Edits to a nanobody against a Halobacteriales molybdopterin converting factor

The target was the small subunit of molybdopterin converting factor from unclassified Halobacteriales.

Target sequence: MRWKLFATLAETAGTSKLDVAADSAEPTLREAVDALLVAEPELETQLLDSEGELRSHIHLLCDGEDPFRAADGWETDVAAVDEIALFPPVTGG

Starting nanobody, the binder, numbered sequentially along the chain: EVQLVESGGGVVQPGGSLRLSCVASRIISSIHSMAWYRQTPGNQRDWLATIFSGGRTAYADSVKGRFTVSRDNAKNTVYLQMNSLRPEDTALYYCRDNLNGYWGQGTLVTVSS

Co-folded model of the target and the binder:
């Protein structure tokens, strides 16, 4: 999976682009994010709350579409997704 | 001060089992992840397993189905249950506090016939 990280997320990871190998041929979004956090553990508290849900100010787009609005959320099949982008909270509010 | 201490390593025959423990002086168990790694001489540390703050787990392909990570919040302890051990599992095993980047000193596991 190709990841695109913006702003403070890129600073934490030390890169704005990261390739993370998938553990299965048909990964869910949950599995893809867990693999990202194995590769970059320091991102966990910026991306997830204490219950493992996406923090409310983080935006996640699969090929430009929000899977929590337009698909099955964490259970979304991401095998055909080319890039997942992560945007941190907007400064100022 | 937070310290991580691994224990439970030893010598075991192939096919055997061991349970490793990682005790922390302070854990906020519900809000950060812990991981297990192993290292052989001359190599980098290899990731084995993670237990995330919400309790979800992830495993490297080489140990999936054989190793199980768990935690006991009342004891500030993370465990690695290792089953069906093979000679190639011989290594120094480390736990890691993923939030703060702390490592334990390691516990040696030797799998030998």
């Amino acid at each position: 999976m190709r990841w695109k990280l913006f702003a403070t997320l890129a600073e934490t990871a030390g890169t704005s682009k990261l390739d993370v190998a998938a553990d299965s041929a048909e990964p869910t979004l949950r599995e893809a994010v867990d693999a990202l956090l194995v590769a970059e553990p320091e991102l966990e508290t910026q991306l997830l709350d204490s219950e493992g849900e996406l923090r409310s100010h983080i935006h996640l787009l699969c090929d430009g579409e929000d899977p929590f609005r337009a698909a099955d959320g964490w259970e979304t099949d991401v095998a055909a997704v080319d890039e997942i982008a992560l945007f941190p909270p907007v400064t100022g509010g | 001060e937070v310290q991580l201490v691994e224990s439970g390593g030893g010598v075991v025959q192939p096919g055997g089992s061991l349970r490793l423990s990682c005790v922390a002086s302070r854990i906020i168990s519900s809000i950060h992840s812990m991981a297990w790694y192993r290292q052989t001489p001359g190599n980098q540390r290899d990731w084995l397993a993670t237990i995330f703050s919400g309790g979800r787990t992830a495993y490297a392909d080489s140990v999936k189905g054989r190793f199980t990570v768990s935690r006991d919040n009342a004891k500030n302890t993370v465990y690695l249950q290792m089953n069906s051990l093979r000679p190639e599992d011989t290594a120094l095993y480390y736990c890691r506090d993923n939030l703060n980047g702390y490592w334990g000193q390691g516990t040696l596991v030797t799998v030998s016939s």

All structures and binding effects described here were predicted by computation, and none was measured in a laboratory.

Trial 1 made the edit N98Y in the binder's CDR3 and scored far below the starting design, which remained the baseline. N98 had rested against P41 of the target, whereas the tyrosine variant could not be placed on the target reliably. A ring can pair well with proline, but this site may have had too little room for one.

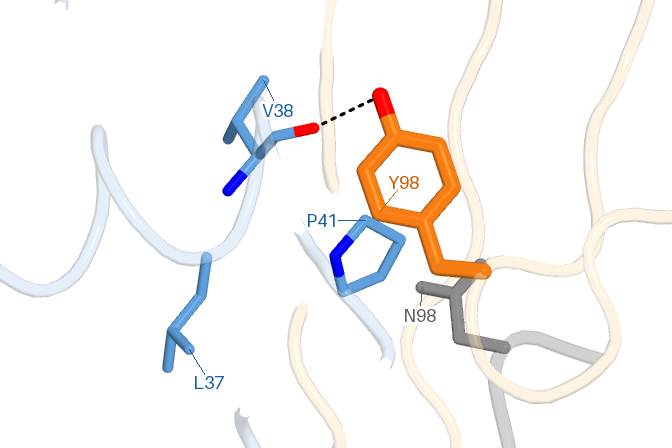
Binder edit N98Y near target L37, V38 and P41, with the old side chain in gray, the new one in orange and target residues in blue. Throughout, dashed lines are the polar contacts of just the one model drawn; a bond that most other predictions lack is treated as absent in the text.

Trial 2 combined I31Q in CDR1 with F52Y in CDR2 and ranked worse than the baseline. Binder I31 had made no consistent contact, while F52 had lain against target D34 and L37. The variant's binding mode was uncertain. An added hydroxyl may have been unwelcome beside a leucine, but the effects of the two edits could not be separated.

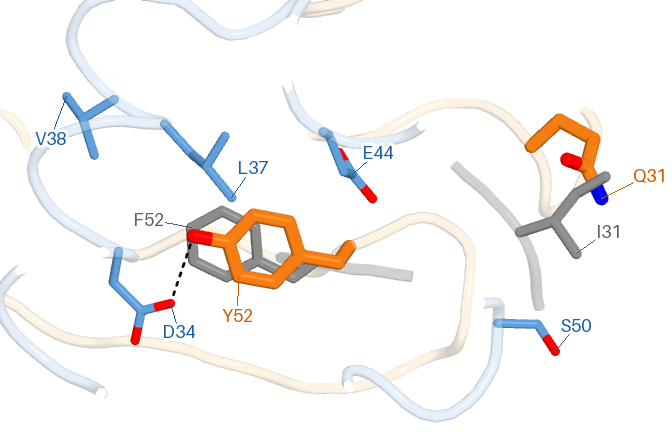
Binder edits F52Y and I31Q, with target D34, L37, V38, E44 and S50.

In trial 3, the CDR2 edit A58V outperformed the baseline in silico and was carried forward. The alanine had only grazed target V38. The larger valine reached target D34, and binder F52 gained a contact with target E44. The extra methyl groups probably filled some space against the helical face of the target.

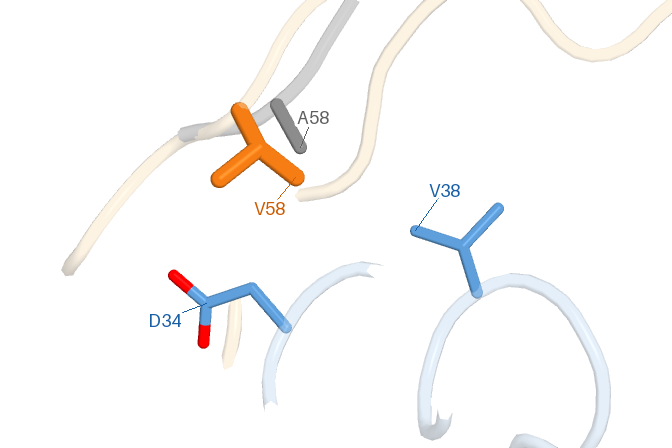
Binder edit A58V beside target D34 and V38.

Trial 4 tested R56E in CDR2, and predicted affinity was far lower than for the baseline. The binder's arginine had formed a salt bridge with target D34 and lain against target R30, despite their shared positive charge. With glutamate, no dependable complex emerged. Reversing the charge presumably turned attraction to D34 into repulsion, which the nearby R30 did not offset.

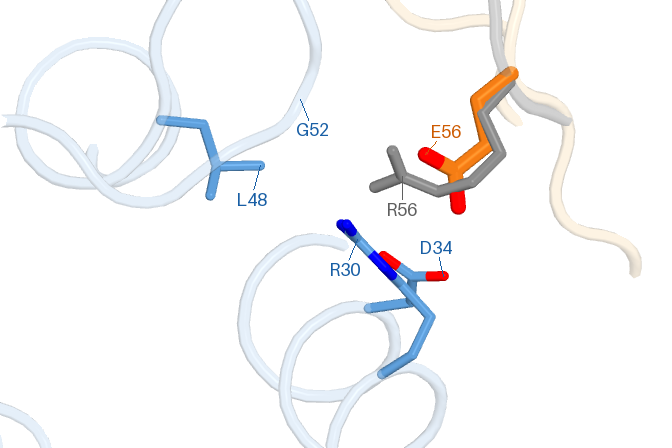
Binder edit R56E laid onto the earlier design's pose, with target R30, D34, L48 and G52.

Trial 5 introduced G54Y in CDR2 and ranked about level with the baseline, so the edit was not adopted. The glycine had made only marginal contact with target S50, whereas the tyrosine lay against L48, E51 and G52 in a target loop. The contacts did not explain why this added surface brought no net gain.

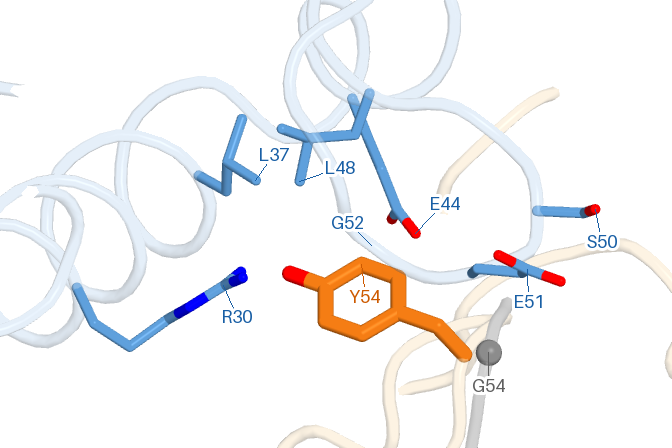
Binder edit G54Y, with target R30, L48, S50, E51 and G52.

Trial 6 paired S53N in CDR2 with N98S in CDR3 and underperformed the baseline in silico. Binder S53 had hydrogen-bonded to target E44 through both its side chain and its backbone. The asparagine instead sat against target S50 and bonded to its backbone. Binder S98 kept the contact with target P41 and added a hydrogen bond to E44, while binder F52 lost touch with E44. The new bonds may not have repaid the old ones, although neither edit could be blamed alone.

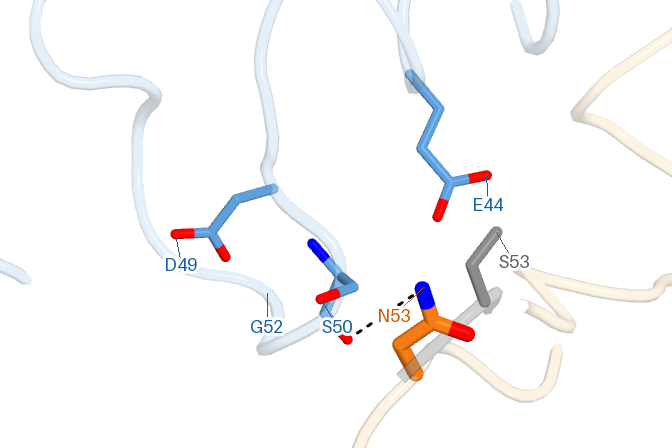
Binder edit S53N, with target E44, D49, S50 and G52.

With F52L, trial 7 scored below the baseline. The binder's phenylalanine had covered target D34, L37 and E44, and leucine retained D34 and E44 but lost L37. Binder R56 settled against target D34, and V58 shifted from D34 to V38. The smaller side chain apparently gave up a useful hydrophobic contact that these adjustments did not replace.

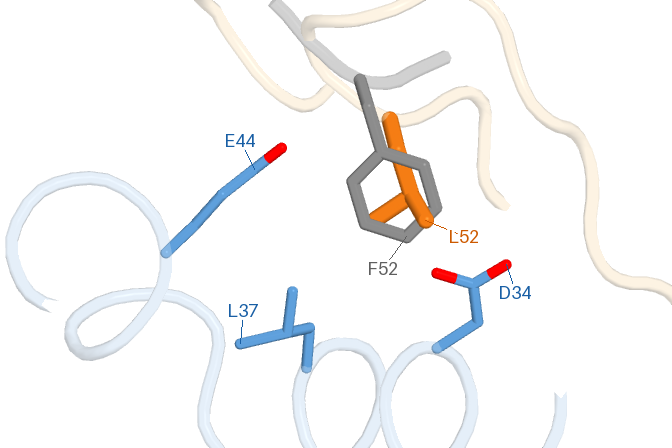
Binder edit F52L against target D34, L37 and E44.

Trial 8 made the CDR1 edit S33I and ranked far worse than the baseline. The binder's serine had hydrogen-bonded to target E44, and the isoleucine variant had no well-defined position on the target. Isoleucine has no hydroxyl to offer the carboxylate, and its branched bulk may also have crowded the site.

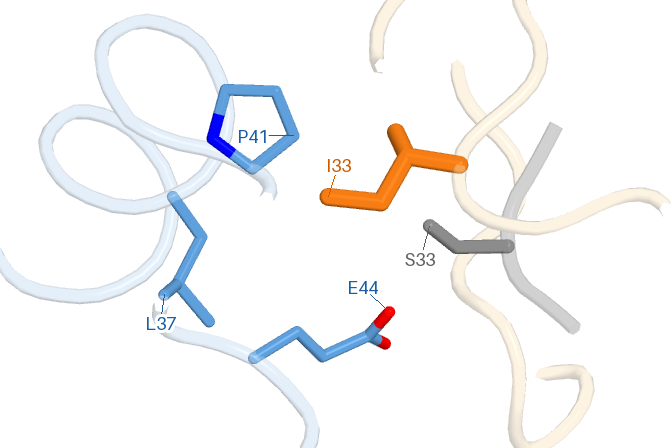
Binder edit S33I, with target L37, P41 and E44.

Trial 9 combined G54Y with the CDR3 edit L99W, and predicted affinity was far higher than for the baseline. Both edits were carried forward alongside A58V. In this baseline, binder G54 had only brushed target S50, and L99 had done the same with T45. The new Y54 lay against target R30, L48, E51 and G52 and hydrogen-bonded to D34. W99 spread across target T45, D49 and S50 and hydrogen-bonded to E44, as the NH of an indole ring is suited to do.

Nearby contacts also changed. Binder S53 exchanged its bonds to target E44 for one to the backbone of S50, and binder F52 moved off E44. Binder R56 and R96 came to rest against target D34 and P41, respectively. Because G54Y alone had been neutral, the gain probably required the tryptophan. L99W was not tested alone, so it was unclear how much depended on the pairing.

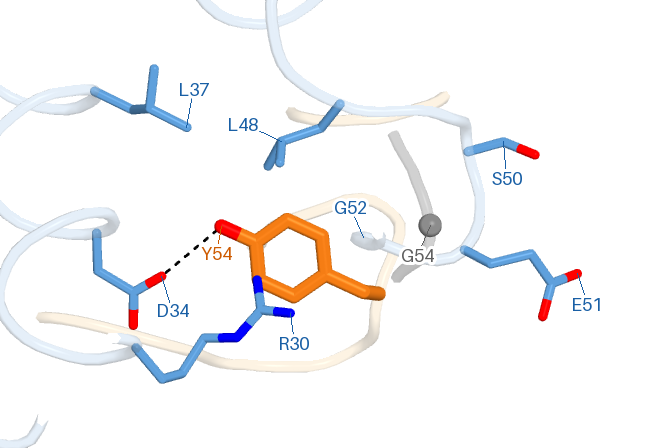
Binder edit G54Y, with target R30, D34, L48, E51 and G52.

Trial 10 applied S53R and Y54L, and the variant scored far below the new baseline. Binder S53 had bonded to the backbone of target S50, and Y54 had linked the target's helical residues R30 and D34 to its loop. The variant could not be docked with confidence. Arginine may have been too long for the serine's place, and leucine lacked the tyrosine's ring and hydroxyl, so either edit could have been responsible.

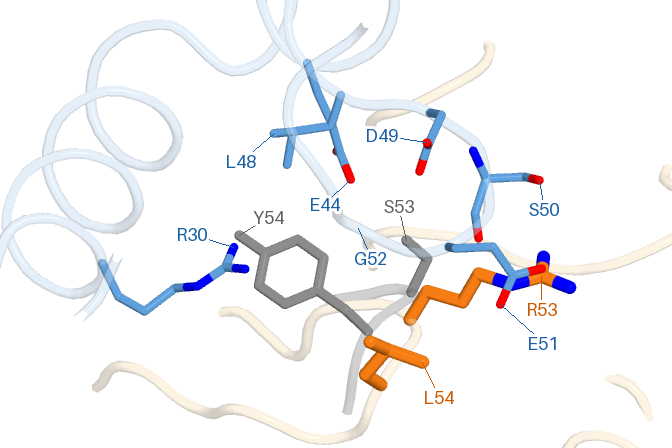
Binder edits Y54L and S53R, with target R30, L48, S50, E51 and G52.

In trial 11, R56K together with the CDR3 edit R96G ranked far worse than the baseline. Binder R56 had formed a salt bridge with target D34, while R96 had formed one with E42 and leaned on P41. No reliable arrangement was found for the variant. Lysine kept the charge but not arginine's flat, forked tip, and glycine removed a side chain altogether. Weaker pairing with the target's acids was a plausible cause, though the share of each edit was unknown.

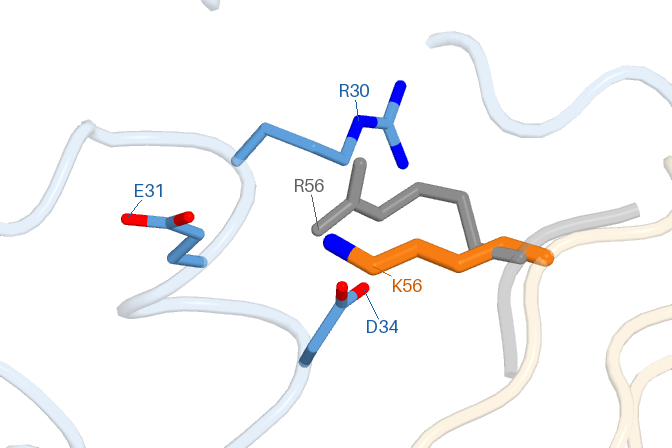
Binder edit R56K laid onto the earlier design's pose, with target R30, E31 and D34.

Predicted affinity was far lower than the baseline's in trial 12, which tested Y54R. The arginine formed a salt bridge with target E51 but gave up the tyrosine's contacts with R30, L48 and G52 and its hydrogen bond to D34. Binder S53 lost its bond to target S50, while framework K64 paired with target D23. The new salt bridges appeared to be a poor substitute for a ring fitted between helix and loop.

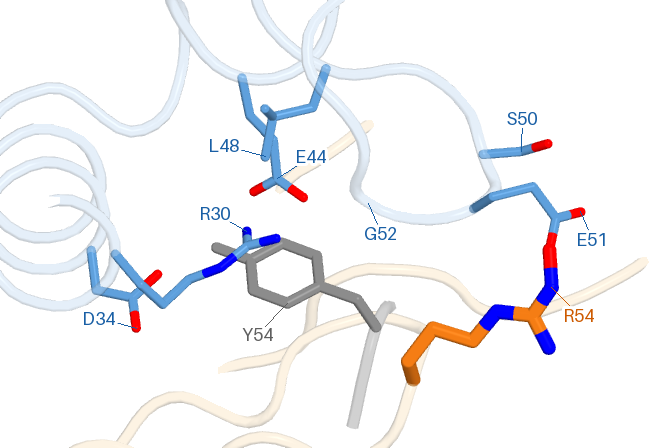
Binder edit Y54R, with target R30, D34, L48, E51 and G52.

Trial 13 introduced F52W and underperformed the baseline in silico by a wide margin. The tryptophan stayed against target D34 and gained a hydrogen bond to E44, but it lost the phenylalanine's contact with L37. Binder Y54 also lost its hold on target R30, D34 and L48, suggesting that the larger ring had displaced it. As with leucine at this position, a lower rank accompanied the loss of L37.

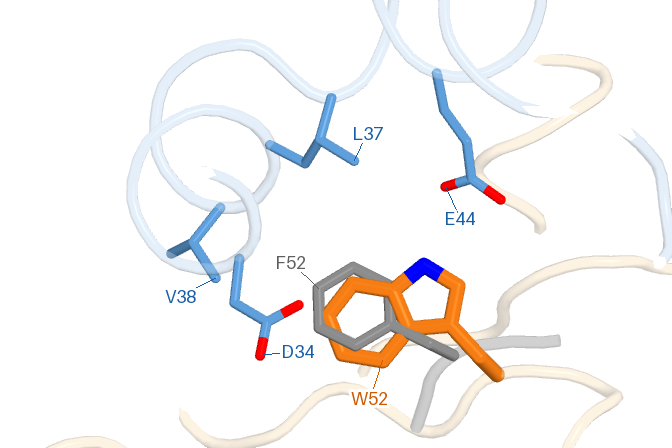
Binder edit F52W, with target D34, L37, V38 and E44.

The edit in trial 14 was S33M, which scored far below the baseline. Binder S33 had still been hydrogen-bonded to target E44, and the methionine variant gave no trustworthy model of the complex. Flexible methionine thus failed as branched isoleucine had, which suggested a need for small size, a hydroxyl or both.

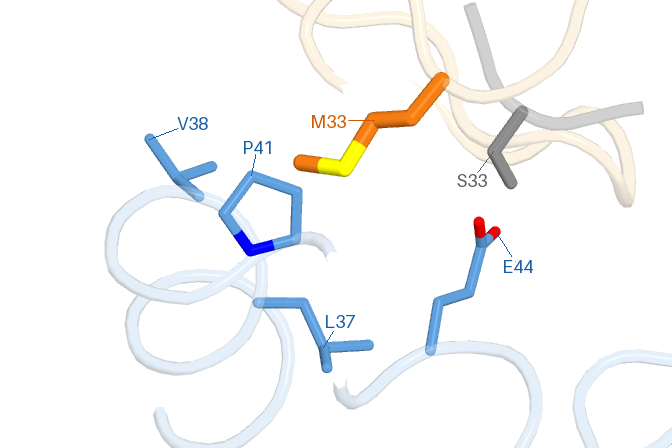
Binder edit S33M, with target L37, V38, P41 and E44.

Trial 15 joined F52K with W99Y and ranked far worse than the baseline. Binder F52 had lain on target D34 and L37, while W99 had bonded to E44 and covered T45, D49 and S50. How the variant would sit remained unresolved. Lysine brought a charge to a partly hydrophobic site, and tyrosine offered a smaller ring with a differently placed donor. Either change might have disrupted the fit.

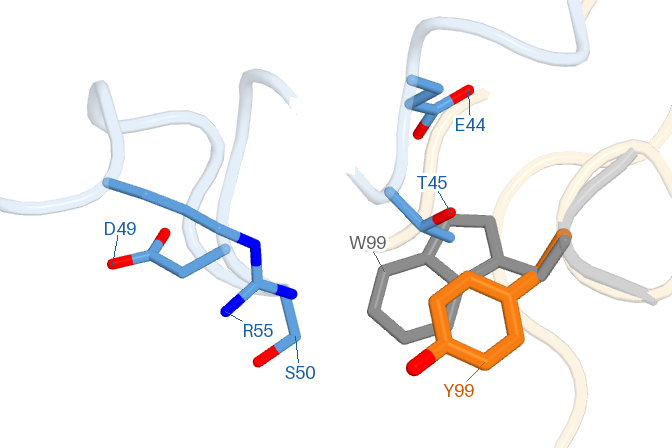
Binder edit W99Y laid onto the earlier design's pose, with target E44, T45, D49 and S50.

For Y54H in trial 16, predicted affinity was lower than for the baseline. Histidine hydrogen-bonded to target R30 and D34 but lost the tyrosine's contacts with L48, E51 and G52. Binder S53 lost its bond to target S50, which binder H32 now touched. Binder R56 left target R30, met E31 and formed a salt bridge with D23. The smaller ring seemed to serve the helix without reaching the loop, which may explain why it cost less than arginine yet still fell short.

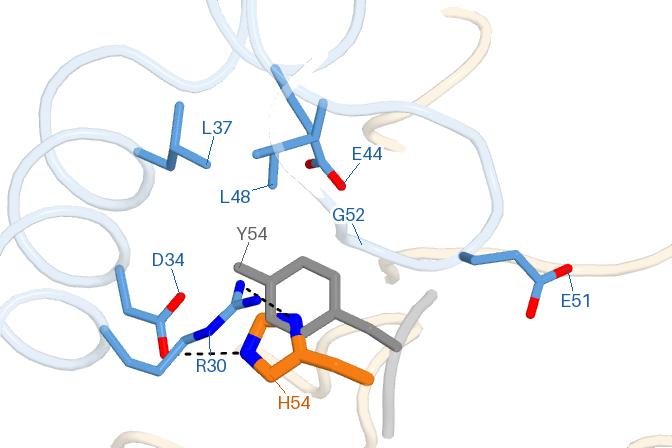
Binder edit Y54H, with target R30, D34, L48, E51 and G52.

Trial 17 combined H32P in CDR1 with Y54G and scored far below the baseline. Binder H32 had only skimmed target S50, whereas glycine removed all of the Y54 side chain's contacts with helix and loop. The variant's placement was uncertain. Proline may also have distorted the backbone next to binder S33, so the drop could not be assigned to the missing tyrosine alone.

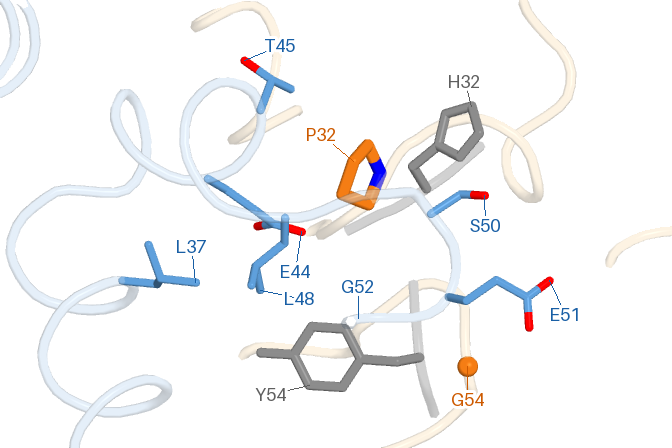
Binder edits Y54G and H32P laid onto the earlier design's pose, with target E44, L48, S50, E51 and G52.

The best design overall came from trial 9 and carried G54Y, A58V and L99W. It ranked far better than the starting design, and its interface was predicted with confidence.

Final sequence: EVQLVESGGGVVQPGGSLRLSCVASRIISSIHSMAWYRQTPGNQRDWLATIFSYGRTVYADSVKGRFTVSRDNAKNTVYLQMNSLRPEDTALYYCRDNWNGYWGQGTLVTVSS

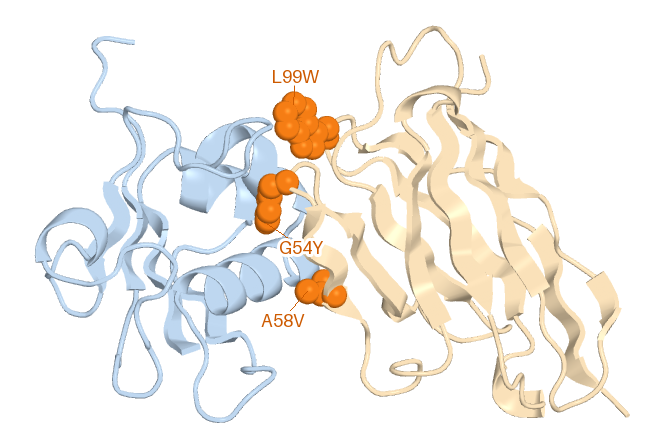
The final complex, with the target in pale blue, the binder in pale orange and side chains that differ from the start as orange spheres.

Overall, the predictions favored aromatic side chains fitted to the target's acidic helical surface and adjoining loop. At binder position 52 they preferred phenylalanine, which reached target L37, over leucine or tryptophan. At 54 they preferred tyrosine, spanning target R30, D34 and the L48 to G52 loop, over histidine or arginine. Its benefit was seen only alongside binder W99, which bonded to target E44 and covered T45, D49 and S50. Valine outranked alanine at binder position 58, although it made no steady contact in the final model, and framework W47 rested on target V38.

Around these rings, the favored design kept binder R56 and R96 opposite target D34 and E42. It also kept small polar residues, with binder S33 at target E44, S53 at the backbone of S50 and N98 at P41. The support for R96 and S53 was less direct, since they were changed only in paired edits. The predictions argued against an acid at binder position 56, larger nonpolar residues at 33, tyrosine at 98, and gaining a salt bridge or hydrogen bond at the expense of the ring contacts at 52 and 54.